Q: The target is a nucleotidyltransferase: MKVLPRSVEKCLADYKDSLEELKDIRDLAKSKGLNEKLEQKIIRVFEITHELALTTIGEYFKKEGRKPFSGSRDATVDAFHEDLIDDGEGWLDMIICRIKYNPIYPEDYQPVLVQNILGRYIKLFENFERKMSAKLGD

The starting binder is a nanobody, numbered sequentially along its chain: EVQLVESGGGLVQPGGSLRLSCVGSGRILSESLLGWYRQAPGQEPEFLARIILGDFLSYADSVKGRFTISRDLAKSTVYLQMDYLKPEDTAVYYCNAYNSRSLEAAWGQGTQVTVSS

Computed backbone of the complex, before any changes:
């Protein structure tokens, strides 16, 4: 009998599904326009996709015998150094944008985050999908 | 400094139309989040419309179907076409460019729109 831990392959599969949902929502927003409800959904699915990427990175390093990361920044830095992502600055920016609460600019920040997701972060996620798939022989 | 200049306001009867223009300096229109707001006396500014990446449009419910935002990067201009104007649309209209890295906004000085019979 085999205990099935959360494998890096399972994490990557879940990540691919989440990224595809995010891209489908982007296509809907392009055809139908944005509203507050759709923007909130874009942000929620973006956050899920980013967490799945970080989890996939963590499971990959765990499979390679490395210690667990204490935070998303450390995971991102190591992923860049191990050639799992090409744009370390962009991935760190995602961390900053996600956790940044600014009570002075709450509504103005949601459109900024949506613009970054649609214009930059989806491309970063697609790059990670390709690089991680290559690392796993997929 | 980033400068934005609105024009095209004026007095119009209910049901009428106006087209507002906002001319920007430098690279502001290609590098910023672009939108329109309005402010009536004694009220907080109200978001009206925004263009994201040239393809993604967002409108406030109060103006959806009546207002259309567009831009012309070659002319460094953002437009707001306003149709079926109502007295409630009376306000000073501002265009806005918002820098996502600095969280700073550039605002024009505004153009008055008055809708009155």

A: Every structure and every effect on binding described here comes from computation rather than experiment.

Q: The first mutant is p.Arg50His, in the binder's CDR2. The starting design has no reliable docking position, so Arg50 has no assignable partners. Is this substitution predicted to damage binding?

A: It is; binding suffers in the model, and the starting design remains the baseline. The mutant's placement is also uncertain, so contacts cannot explain the loss.

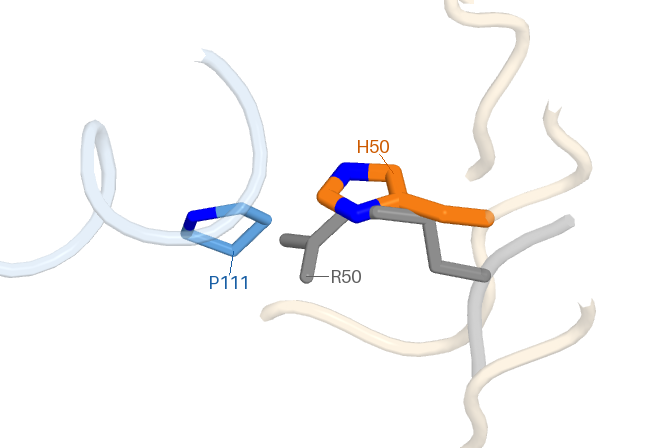
The p.Arg50His site beside target Pro111, with the old side chain gray, the new one orange and the target residue blue. Dashes in these pictures mark polar contacts in a single prediction; some don't hold up in repeat predictions, and the text doesn't count them.

Q: Where does p.Arg50Phe, an aromatic ring at the same position, land relative to the baseline?

A: Below it in predicted binding, again without a dependable pose. Neither ring replaces arginine, which may mean that its length or charge matters.

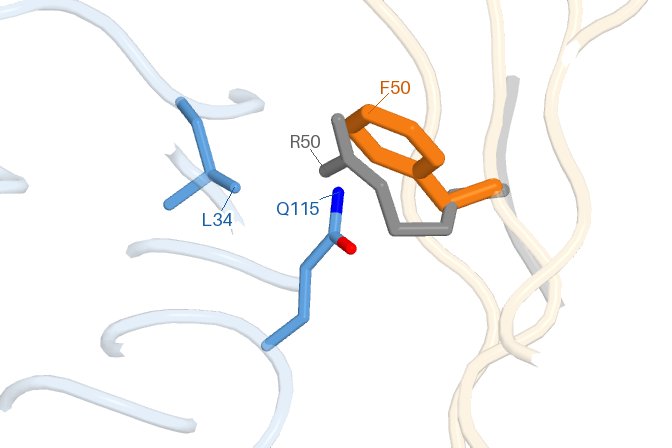
The p.Arg50Phe site with target Leu34 and Gln115, the old binder overlaid on the new pose.

Q: In CDR3, binder Leu103 has no established contacts either. How is binding affected by shortening it with p.Leu103Val?

A: It isn't, really, according to the prediction. The complex stays unresolved and the baseline is unchanged.

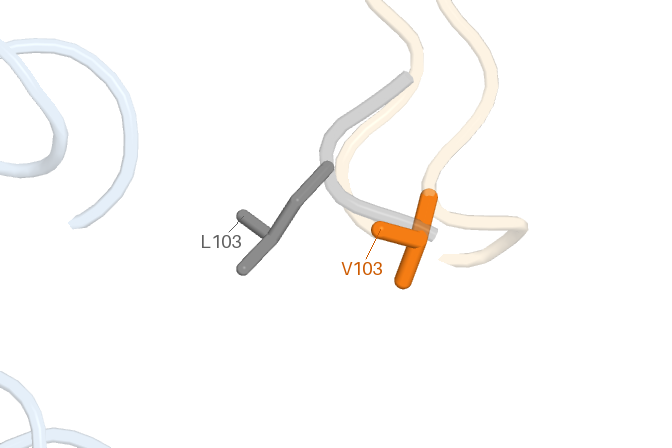
The p.Leu103Val site, the old binder overlaid on the new pose, with no target residue near enough to draw.

Q: Can p.Leu33Gly, which removes a CDR1 side chain whose partners are unknown, out-bind the baseline?

A: No, it is predicted to fall short. No trustworthy pose shows why, though glycine both removes nonpolar surface and loosens the backbone.

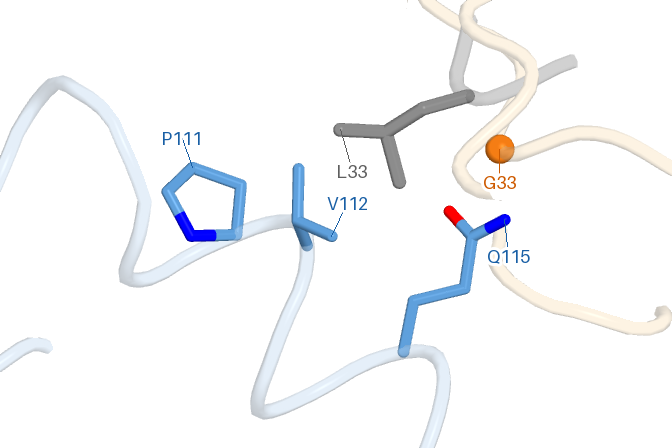
The p.Leu33Gly site with target Pro111, Val112 and Gln115.

Q: Binder Phe56, in CDR2, likewise has no firm placement. Does p.Phe56Leu retain, exceed or fall short of the baseline's binding?

A: It falls short in the model, and its docking remains uncertain. Both residues are hydrophobic, so the ring's size or flat shape may be what counts.

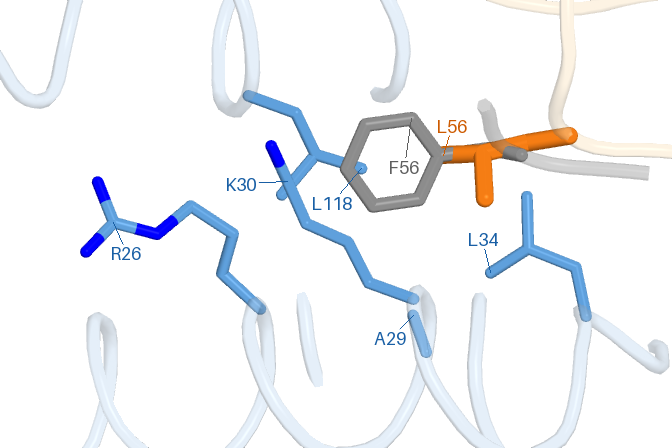
The p.Phe56Leu site with target Arg26, Ala29, Lys30, Leu34 and Leu118.

Q: Back at binder Arg50, p.Arg50Lys keeps the positive charge. Does it damage binding?

A: It does; predicted binding suffers. There are no reliable contacts to inspect, but charge alone seems insufficient. Arginine's longer reach or broad guanidinium group may be needed.

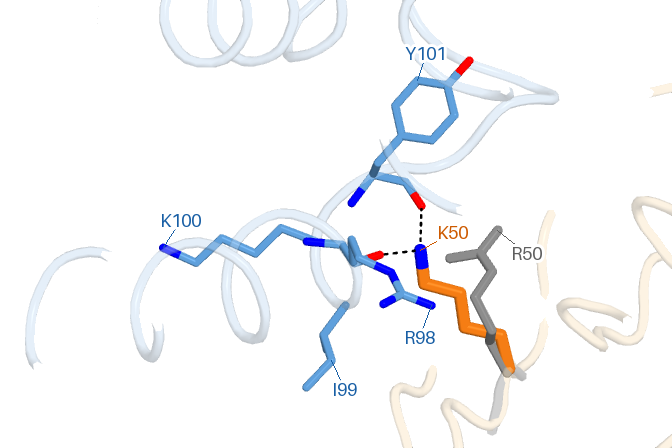
The p.Arg50Lys site with target Arg98, Ile99, Lys100 and Tyr101, the old binder overlaid on the new pose.

Q: Where does p.Leu33His, a polar ring in place of the CDR1 leucine, land against the baseline?

A: Below it, by prediction, with the pose still unsettled. Taken with glycine, this suggests that the position prefers a nonpolar side chain.

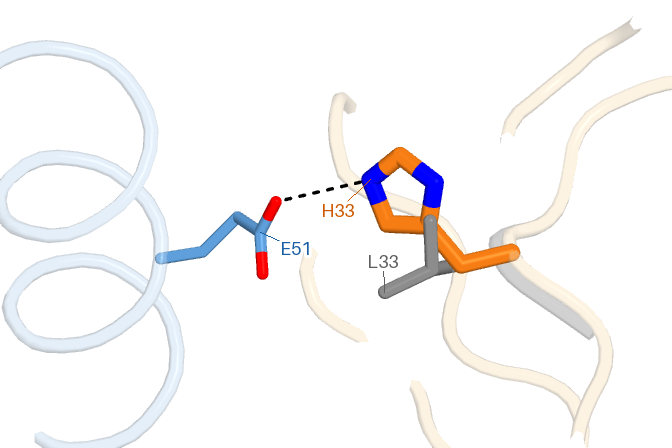
The p.Leu33His site with target Glu51, the old binder overlaid on the new pose.

Q: Binder Ile52, in CDR2, also lacks defined partners. How is binding affected by p.Ile52Leu?

A: Positively, in the model, and the complex now has a credible pose. Leu52 nestles against target Leu34, in a loop, and Val114 and Gln115, in a helix. Moving the side chain's branch one carbon outward probably fits this largely nonpolar patch better. This mutant becomes the baseline.

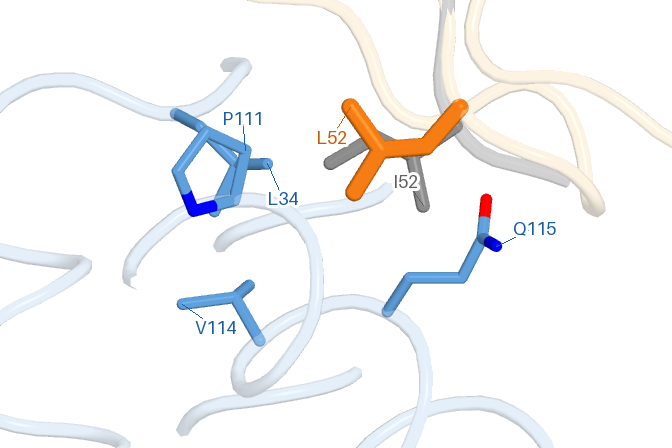
The p.Ile52Leu site with target Leu34, Pro111, Val114 and Gln115.

Q: Binder Tyr98, in CDR3, rests on target Val112. Can p.Tyr98Arg out-bind the new baseline?

A: Yes, it is predicted to. Arg98 forms a salt bridge with target Glu107, although binder Ser100 loses its hydrogen bond to target Gln115. Pairing with an acidic stretch of helix plausibly outweighs that loss. The baseline now carries p.Ile52Leu + p.Tyr98Arg.

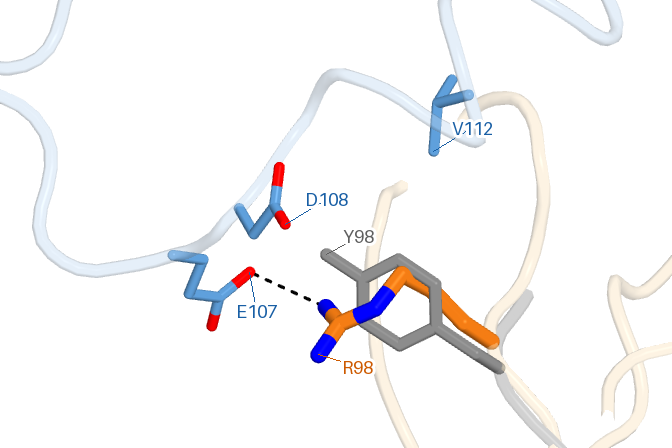
The p.Tyr98Arg site with target Glu107, Asp108 and Val112.

Q: Binder Leu103 now lies against target Tyr109 and Val112. Does p.Leu103Ile retain, exceed or fall short of the baseline's binding?

A: It retains it, as computed. Ile103 leans on target Asp108 instead, apparently an even trade, and is not adopted.

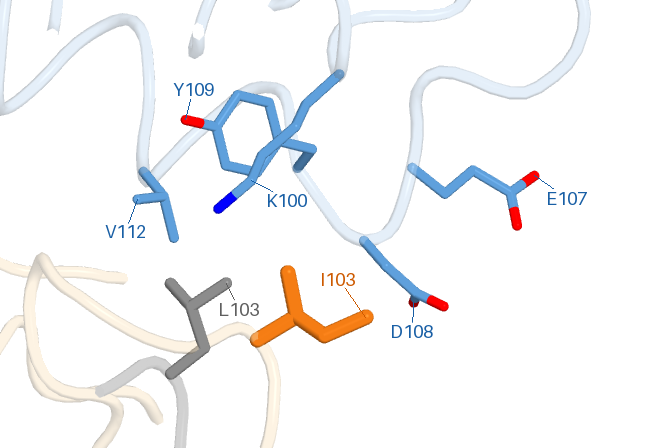
The p.Leu103Ile site with target Lys100, Glu107, Asp108, Tyr109 and Val112.

Q: With that leucine still on target Tyr109 and Val112, does p.Leu103Val damage binding in this background?

A: It doesn't; predicted binding is stable. Val103 meets target Asp108 and Tyr109, and binder Ser100 gains a backbone hydrogen bond to target Asn116. The rearrangement seems to bring no net benefit, so the baseline stands.

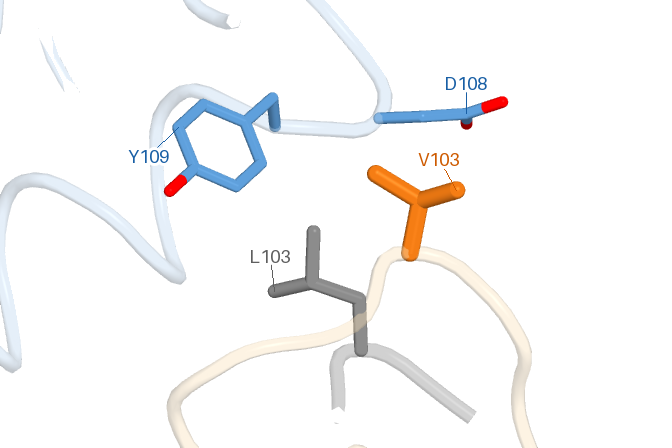
The p.Leu103Val site with target Asp108 and Tyr109, the old binder overlaid on the new pose.

Q: Binder Leu57, in CDR2, shares a backbone-to-backbone hydrogen bond with target Leu34. Where does p.Leu57Phe land relative to the baseline?

A: On par in the prediction, so leucine stays. Phe57 makes the same bond, and a main-chain contact probably depends little on which side chain is attached.

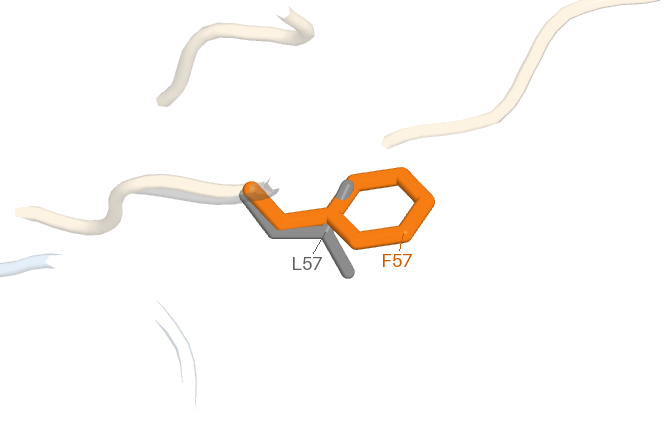
The p.Leu57Phe site, with no target residue near enough to draw.

Q: How is binding affected by p.Leu103Gly, which removes the side chain touching target Tyr109 and Val112?

A: Positively, the model says, and the substitution joins the baseline. Gly103 only grazes target Val112, so contacts do not explain the gain. Since leucine, isoleucine and valine perform alike, shedding bulk altogether or freeing the backbone may help CDR3 settle.

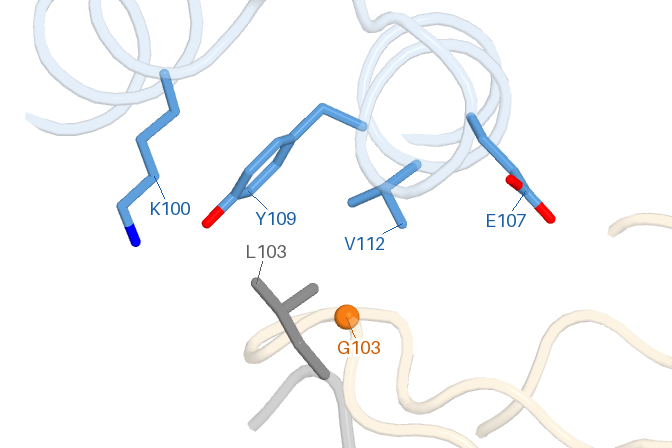
The p.Leu103Gly site with target Lys100, Glu107, Tyr109 and Val112.

Q: Binder Leu33 now sits against target Pro111, Val112 and Gln115. Can p.Leu33Pro out-bind the baseline?

A: Yes, by a large predicted margin, and it is carried forward. Pro33 touches the same three residues, while two backbone hydrogen bonds appear: binder Glu31 to target Gln115, and binder Arg101 to target Lys100. Binder Arg98 gives up a salt bridge with target Asp108 and contact with target Val112. Proline may stiffen CDR1 in a useful shape while keeping nonpolar contact, a combination neither glycine nor histidine offers.

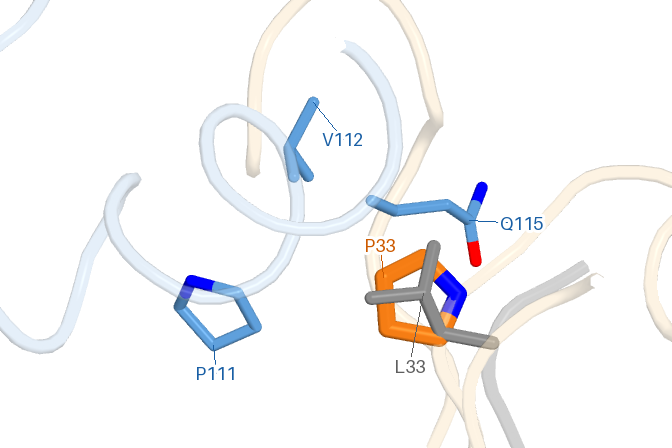
The p.Leu33Pro site with target Pro111, Val112 and Gln115.

Q: Binder Arg50 presses against target Pro111 in this baseline. Does p.Arg50Val retain, exceed or fall short of its binding?

A: It falls far short in the prediction, and the binder can no longer be placed reliably. Valine may be too short to reach target Pro111, but the losses with histidine, phenylalanine and lysine suggest a more specific need for arginine, which that contact alone does not explain.

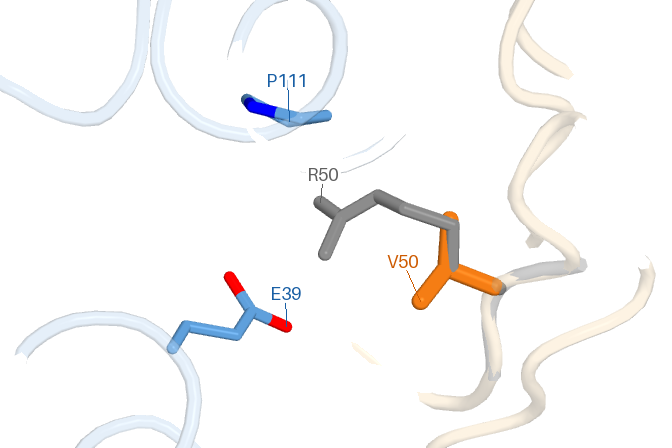
The p.Arg50Val site with target Glu39 and Pro111, the mutant overlaid on the earlier design's pose.

Q: Which design comes out best overall?

A: The one with p.Leu33Pro + p.Ile52Leu + p.Tyr98Arg + p.Leu103Gly, which has a confidently modelled interface and is predicted to bind far better than the start: EVQLVESGGGLVQPGGSLRLSCVGSGRILSESPLGWYRQAPGQEPEFLARILLGDFLSYADSVKGRFTISRDLAKSTVYLQMDYLKPEDTAVYYCNARNSRSGEAAWGQGTQVTVSS

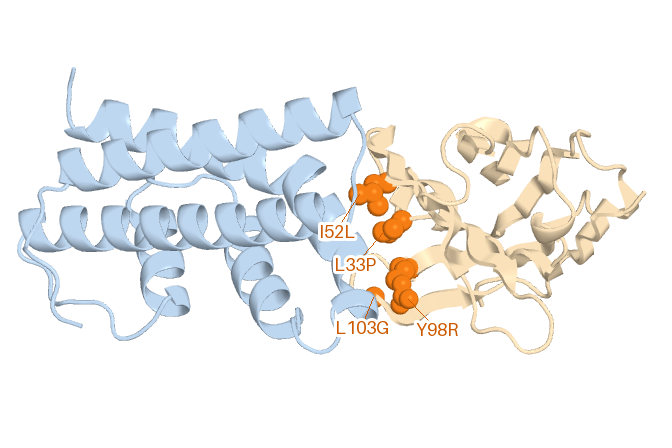
The whole final complex, with the target pale blue, the binder pale orange and the side chains that differ from the start as orange spheres.

Q: What does this target want from a binder?

A: The predictions favor nonpolar packing on the target helix from Pro111 to Leu118 and on nearby Leu34, secured by backbone hydrogen bonds. CDR2 carries most of the interface. It does best with leucine at 52 and an aromatic ring at 56, where phenylalanine contacts target Arg26, Ala29, Lys30, Leu34 and Leu118. Binder Leu53 and Gly54 make backbone hydrogen bonds to target Gln115 and Lys30 respectively, while binder Leu57 and Ser58 bond to the backbone of target Leu34.

The models also favor proline at binder position 33, arginine at 50 and glycine at 103. Arginine at 98 helps when introduced, though it is not among the final interface's main contacts. They argue against replacing Arg50, even with lysine, shrinking Phe56 to leucine, or putting glycine or histidine at 33. The hydrophobic swaps at 57 and 103 bring no predicted gain.